Student: What is the target?

Tutor: A protein from Sordariomycetes fungi containing an Activator of Hsp90 ATPase N-terminal domain. The sequence used may be just one domain of it.

Student: Here is the target: MGQTVSVQAQVEILAPPATVRSIFLDFAQYKNWHQGWDISPVDPGKEPSELKASDTLEVSMHGMTFHPTVTHNSPESFIWEGSVSGLLVGKHQFSFSPSKENPGGTTFIQSEEFRGPLTVLYWPWRNTEHNQPNWEAFNAALKKEAERTSF

And the starting 67-residue minibinder: DMRTLIIATLTKEEIRETVENLKKLEGKGYRLEEETVTDTMVRQVYVAILDGEKYIKEIILRLLPEQ

Folding the sequences together gives this model.
Amino acid sequence: MGQTVSVQAQVEILAPPATVRSIFLDFAQYKNWHQGWDISPVDPGKEPSELKASDTLEVSMHGMTFHPTVTHNSPESFIWEGSVSGLLVGKHQFSFSPSKENPGGTTFIQSEEFRGPLTVLYWPWRNTEHNQPNWEAFNAALKKEAERTSF
Amino acid sequence: DMRTLIIATLTKEEIRETVENLKKLEGKGYRLEEETVTDTMVRQVYVAILDGEKYIKEIILRLLPEQ
């Protein structure tokens, strides 16, 4: 009904989906291959591969820290969702799909859907100025790390 | 290639503002390669080559239905 914004960034990775997902979920190793993103379970005893619906994360991106809730974790995708008092709801999805372009590889997609009356604060042009360069950098770094370790 | 897709459902005024502000990408090395305009939709494709990598941004702005 109201304004909606959907954003996705895609990269082709020459590594199997399970390998890409494994590297993605190894949050503690991010400092070795990527700058600017920090992800950790709020519960320090929780293994990232065992995260499930209702588990909470601490995520730092773009100098912003927030605490989204995991809503899905499977071999095909990892999804979290957060809100600001119901006025802005963001669903962030990471997908690890077999690549149709490169058999044996992965089509990696990260995407966000924004809903609620404050969705206008994430106009497409603001997203292209602030969020997209960082998503593109993360995707490139993940690609490089996954392709390095698969050989 | 680095591919970005943005799909938004916006009011007419929001679409106009968005199209105008997306021109800022031209200052970052992007060119508008494709544009389609209908009564209910604007589609733009911006392309850049940055540090040897091709970046493609496809933006689809759909008019929010009244009601």
């Amino acid at each position: 009904m109201g304004q909606t914004v959907s954003v996705q960034a895609q990269v082709e990775i020459l590594a199997p989906p399970a390998t890409v997902r494994s590297i993605f979920l190894d949050f503690a190793q991010y400092k070795n291959w990527h700058q600017g993103w920090d992800i950790s379970p709020v519960d320090p005893g929780k293994e990232p591969s065992e995260l499930k619906a209702s588990d909470t994360l601490e995520v730092s991106m773009h100098g912003m820290t927030f605490h989204p809730t995991v809503t899905h974790n499977s071999p095909e995708s990892f999804i979290w969702e957060g809100s600001v008092s119901g006025l802005l709801v963001g669903k962030h999805q990471f997908s690890f799909s077999p690549s149709k372009e490169n058999p044996g590889g992965t089509t990696f997609i990260q995407s966000e859907e924004f809903r609620g009356p404050l969705t206008v604060l994430y106009w497409p042009w603001r997203n292209t100025e602030h969020n997209q360069p960082n998503w593109e950098a993360f995707n490139a770094a993940l690609k490089k790390e996954a392709e390095r370790t698969s050989f | 290639d680095m591919r970005t897709l943005i799909i938004a459902t916006l009011t007419k005024e929001e679409i106009r503002e968005t199209v105008e502000n997306l021109k800022k990408l031209e200052g970052k090395g992007y060119r508008l390669e494709e544009e389609t305009v209908t009564d209910t939709m604007v589609r733009q494709v911006y392309v850049a080559i940055l540090d040897g990598e091709k970046y493609i941004k496809e933006i689809i702005l759909r008019l929010l239905p009244e009601q």

Where is the site?

Tutor: It spans the target's strand from Thr4 to Val11, loop residues including Gln3 and Trp123, and helical residues from Pro124 to Ala140. The binder lays its first strand alongside the target's, with its first helix and fourth strand adding contacts. All structures and binding outcomes here are computed, not measured.

Student: With p.Ala8Ser and p.Glu17Val in the binder, how does the mutant compare with the starting design?

Tutor: It is predicted to bind far worse. Ala8, on the first strand, rests against target Val5, whereas serine shifts to target Pro124. On the helix, Glu17 grazes target Trp123 and Trp125, and valine only Trp123. A hydroxyl may be unwelcome among these nonpolar groups, but either change could be responsible. The start remains the working design.

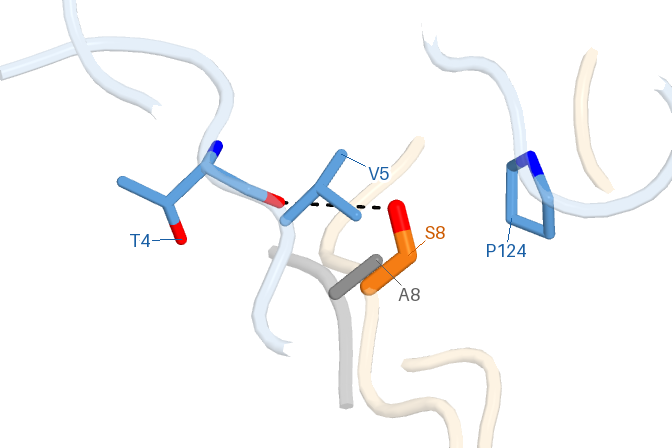
The p.Ala8Ser change near target Thr4, Val5 and Pro124, with the old side chain gray, the new one orange and target residues blue. Throughout, dashed lines are the polar contacts of just the one model drawn; the text follows the consensus of the predictions, so the two can differ.

Student: How is binding affected by p.Ala8Glu with p.Tyr55Lys?

Tutor: Very negatively, in the prediction. Ala8 lies against target Val5, and fourth-strand Tyr55 against target Glu136, but the mutant cannot be placed reliably. Burying a charge beside valine could be costly, though the changes are not tested separately.

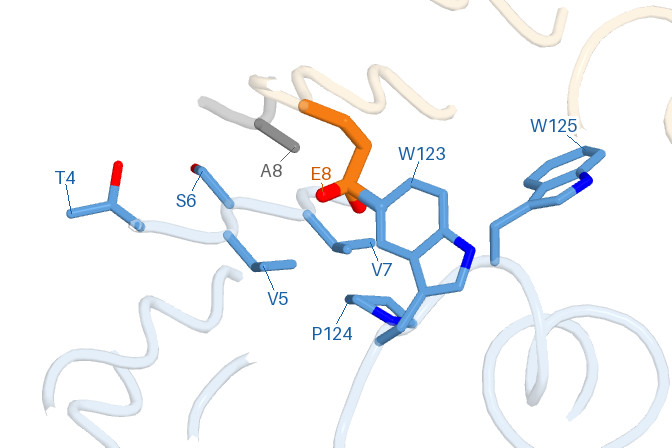
The p.Ala8Glu change near target Val5, Val7, Trp123 and Pro124.

Student: Summarise the binding consequence of p.Met2Lys.

Tutor: Greatly reduced predicted binding. Met2, early in the first strand, nestles among target Val11, Glu136, Asn139 and Ala140. With lysine, no dependable complex emerges. Despite the nearby glutamate, this spot seems to prefer a nonpolar side chain.

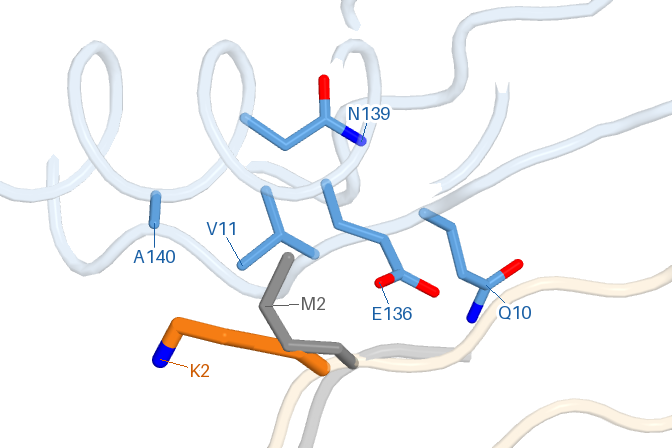
The p.Met2Lys change near target Val11, Glu136, Asn139 and Ala140.

Student: Is the p.Thr9Gln mutant a weaker or stronger partner?

Tutor: Apparently neither, as modelled. Both residues pair with target Thr4 through a main-chain hydrogen bond, which plausibly leaves the side chain some freedom. Thr9 stays.

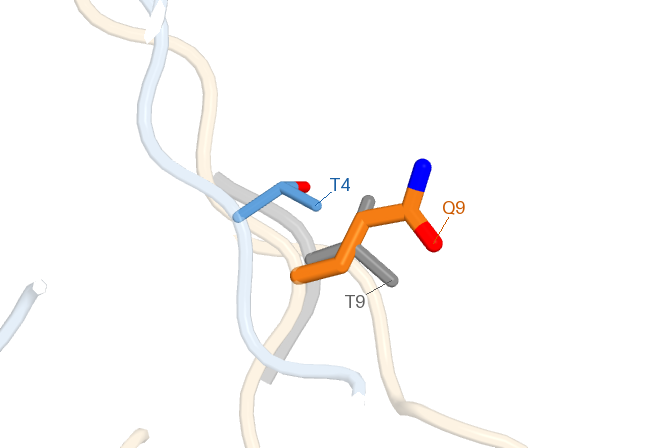
The p.Thr9Gln change beside target Thr4.

Student: Following p.Ile6Ala and p.Lys28Ile, how does the binder compare with the working design?

Tutor: It is expected to bind worse. First-strand Ile6 fits against target Val7 and Pro124, while alanine only skims the surface. Helix residue Lys28 brushes target Glu129, isoleucine makes no lasting contact, and binder Lys24 loses its salt bridge to that glutamate. Lost nonpolar bulk and lost charge pairing could both contribute.

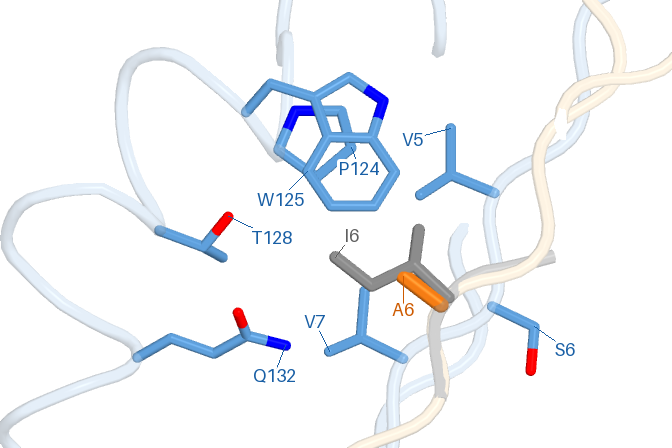
The p.Ile6Ala change near target Val7, Pro124 and Gln132.

Student: What do p.Leu5Ser and p.Tyr30Asp do to binding?

Tutor: The predicted effect is strongly negative. Leu5 pairs its backbone with target Gln8 and leans against it, while loop residue Tyr30 lightly touches target Glu136. The mutant's position is uncertain. Serine might weaken the strand, or aspartate might repel the glutamate.

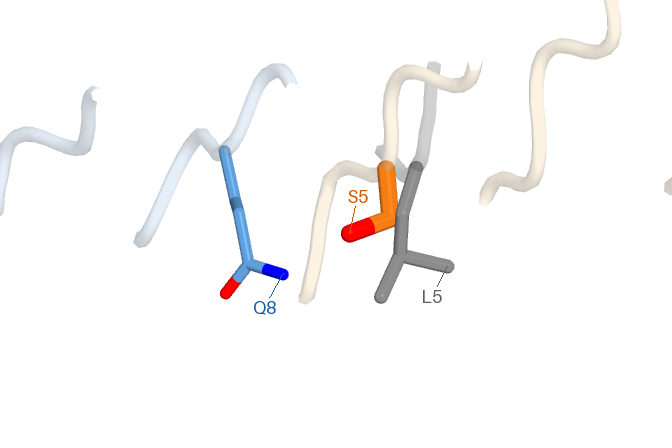
The p.Leu5Ser change beside target Gln8.

Student: What is the consequence of p.Glu14Tyr?

Tutor: Enhanced predicted binding, and this mutant becomes the working design. Glu14, on the first helix, hydrogen-bonds to target Gln3 and contacts target Trp123. Tyrosine gives up that bond and lies against target Gln3 and Val120, while binder Thr11 gains a backbone hydrogen bond to Gln3. The broad ring probably covers this patch better, outweighing losses elsewhere, such as binder Leu22's contact with target Trp125.

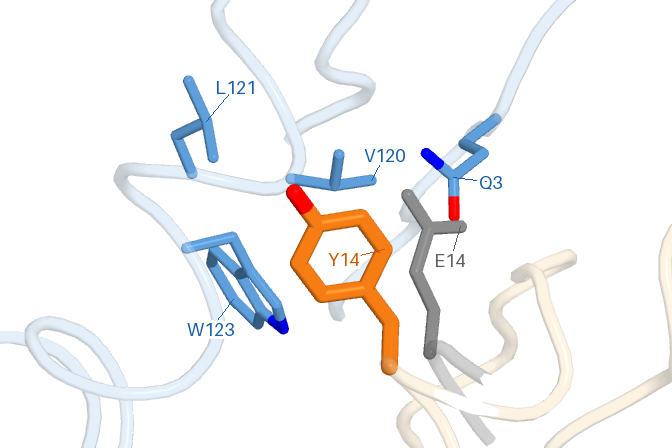
The p.Glu14Tyr change near target Gln3, Val120, Leu121 and Trp123.

Student: Does p.Leu22Ile make a weaker or stronger partner?

Tutor: Much weaker, the prediction suggests. In the working design, helix residue Leu22 meets target Thr128, but with isoleucine the binding arrangement is unresolved. Branching next to the backbone may suit the helix or the fit less well, though that contact hardly explains so large a drop.

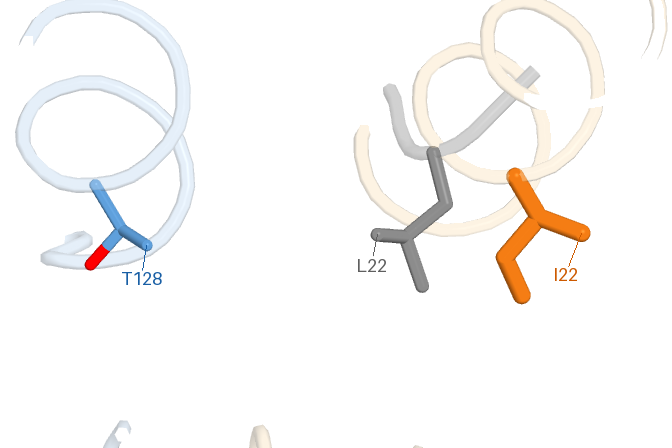
The p.Leu22Ile change beside target Thr128.

Student: How does p.Gln67Asn compare with the working design?

Tutor: It is predicted to bind comparably. Gln67, at the binder's tail, just reaches target Met1, and the shorter asparagine has no persistent partner. That contact seems dispensable, and the change is not kept.

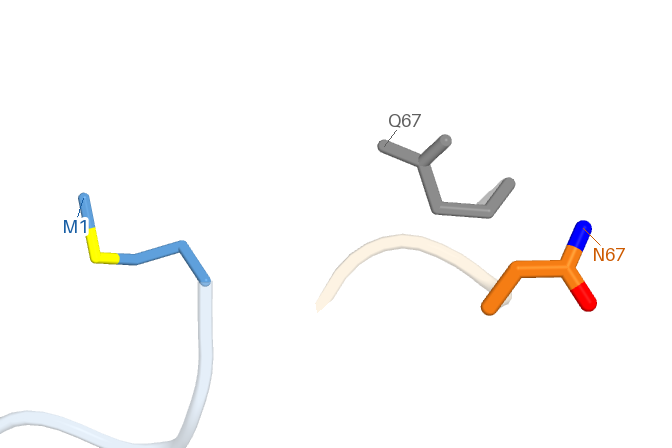
The p.Gln67Asn change near target Met1.

Student: How does p.Ile7Met affect binding?

Tutor: Very negatively, by the computation. Ile7 pairs its backbone with target Ser6, and the mutant has no trustworthy placement. Methionine could make the same bond, so the contacts do not explain this result.

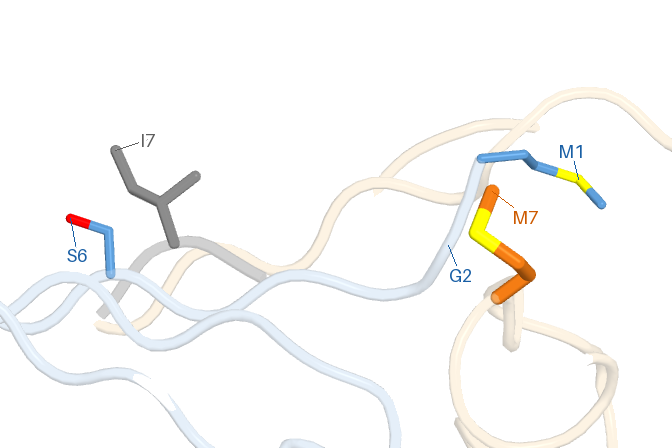
The p.Ile7Met mutant laid onto the earlier design's pose, near target Met1, Gly2 and Ser6.

Student: Sum up the effect of p.Tyr55Arg with p.Lys57Leu.

Tutor: Improved predicted binding, so both join Tyr14 in the working design. Previously, Tyr55 rests against target Glu136 and Lys57 forms a salt bridge to it. Now Arg55 supplies the bridge and Leu57 lies against target Gln132. Binder Ala8, Leu10 and Thr18 also gain contact with target Pro124. The pair seems to preserve the charge pairing while allowing a closer fit, but neither change can be credited alone.

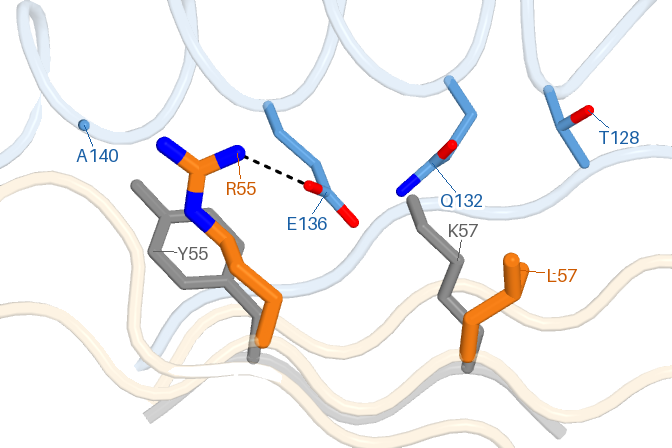
The p.Tyr55Arg and p.Lys57Leu changes near target Thr128, Gln132, Glu136 and Ala140.

Student: Is the mutant with p.Ile7Tyr and p.Met41Glu weaker or stronger?

Tutor: Neither, it appears from the prediction. Tyr7 keeps the main-chain bond to target Ser6, and third-strand position 41 stays off the interface with either residue. So isoleucine is not indispensable at 7, at least in this combination. Neither change is kept.

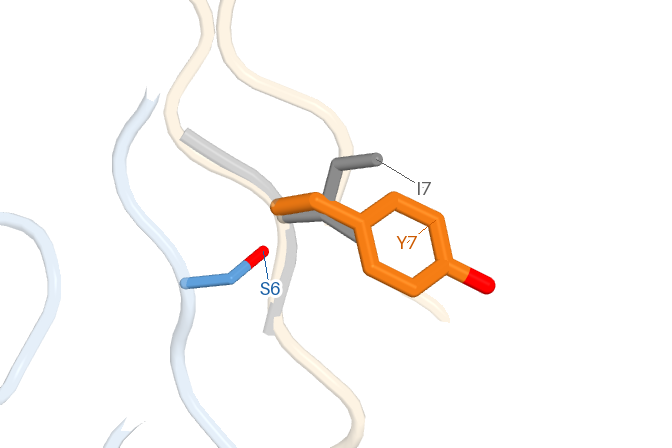
The p.Ile7Tyr change beside target Ser6.

Student: Following p.Glu20Lys, how does the binder compare?

Tutor: Its expected binding is about the same. Neither side chain at this helix position engages the target consistently, which probably explains why reversing the charge matters so little. Glu20 stays.

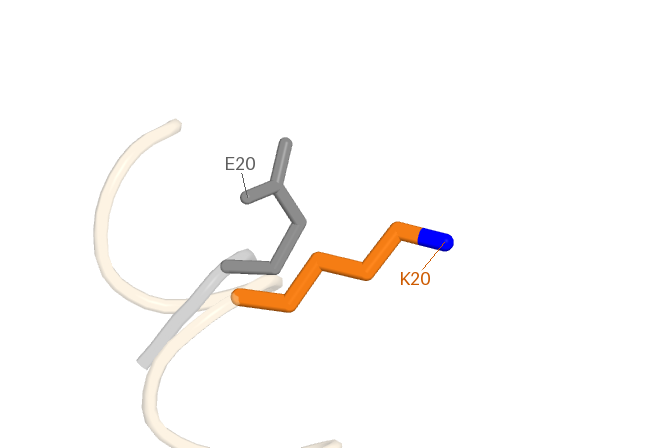
The p.Glu20Lys change, with no target residue close enough to draw.

Student: How is binding affected by p.Leu10Gln and p.Leu57Thr?

Tutor: It is predicted to suffer greatly. Leu10, ending the first strand, sits among target Gln3, Trp123 and Pro124, and Leu57 covers target Gln132. No convincing complex is found for the mutant. Both replacements are more polar and may fit these surfaces poorly, but their effects cannot be separated.

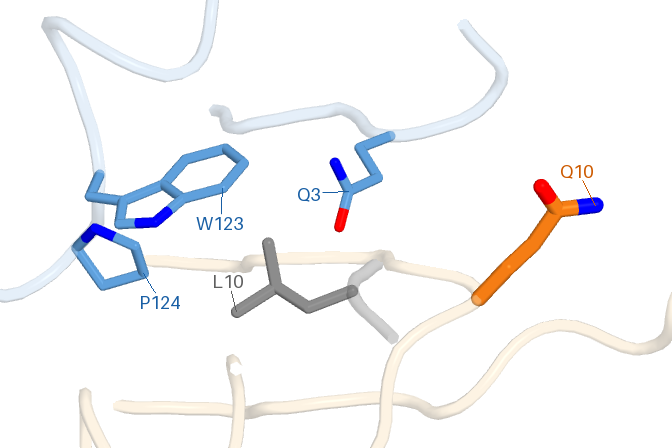
The p.Leu10Gln change near target Gln3, Trp123 and Pro124, with the mutant laid onto the earlier design's pose.

Student: Summarise the consequence of p.Ile7Lys with p.Tyr14Glu.

Tutor: Reduced predicted binding. Lys7 retains the backbone pairing with target Ser6. Tyr14 by now lies against target Gln3 and Trp123. Glutamate still touches Trp123 and regains its hydrogen bond to Gln3, but binder Thr11 loses its own. That fits the earlier preference for tyrosine, although lysine may contribute. The working design stands.

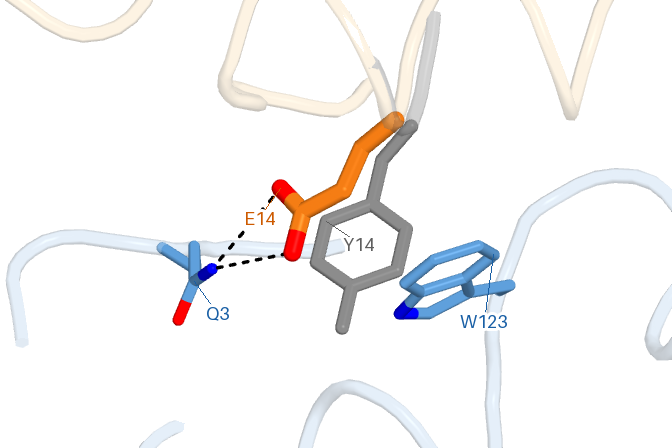
The p.Tyr14Glu change near target Gln3 and Trp123.

Student: Does p.Val45Ile give a weaker or stronger partner?

Tutor: Weaker, as modelled, so Val45 stays. Neither residue at this third-strand position keeps in touch with the target, yet binder Ile6 and Ala8 shift from target Pro124 to Trp123, and binder Tyr14 from target Trp123 to Val120. The extra bulk may disturb the interface indirectly, through the binder's own fold.

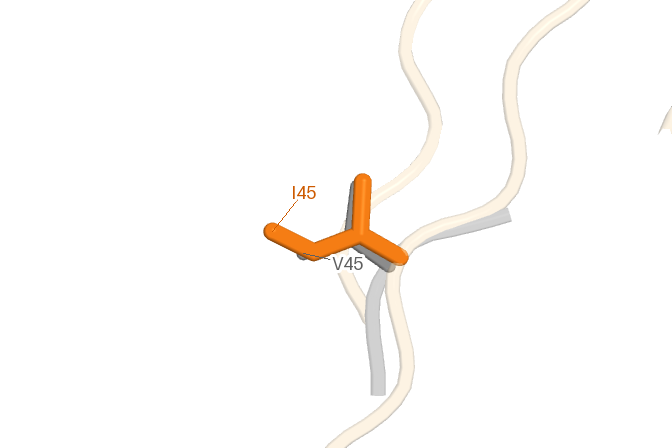
The p.Val45Ile change, with no target residue close enough to draw.

Student: Which design is best overall?

Tutor: The one carrying p.Glu14Tyr, p.Tyr55Arg and p.Lys57Leu. It is predicted to bind far better than the start, with a confidently modelled interface.

Its sequence is: DMRTLIIATLTKEYIRETVENLKKLEGKGYRLEEETVTDTMVRQVYVAILDGEKRILEIILRLLPEQ

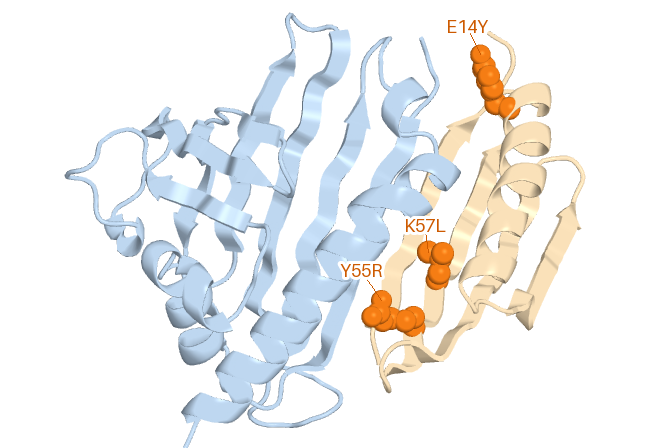
The whole final complex, with the target pale blue, the binder pale orange and side chains that differ from the start as orange spheres.

Student: So what does this target want from a binder?

Tutor: The predictions favor a strand that pairs binder positions 3, 5, 7 and 9 with target Gln10, Gln8, Ser6 and Thr4. Those bonds use the backbone, but side chains can still matter: glutamine is tolerated at 9, while methionine at 7 fares badly.

The same strand offers nonpolar side chains: Met2 for target Val11 and Ala140, Ile6 for target Val7 and Pro124, a small Ala8 for target Val5, and Leu10 for target Trp123 and Pro124. Only Met2 is tested alone, so the others are less certain.

On the binder's helix, the predictions favor an aromatic tyrosine at 14, by target Gln3 and Trp123, and leucine at 22, which joins Thr18 and Asn21 against target Trp125 in the final complex. On the fourth strand, they favor positively charged Arg55 facing target Glu136, together with nonpolar Leu57 over target Gln132.

They argue against lysine at 2 and, more tentatively, against polar replacements at 8 and 10 or shrinking position 6. Even conservative swaps call for care, since isoleucine lowers predicted binding both at 22, in the interface, and at 45, outside it.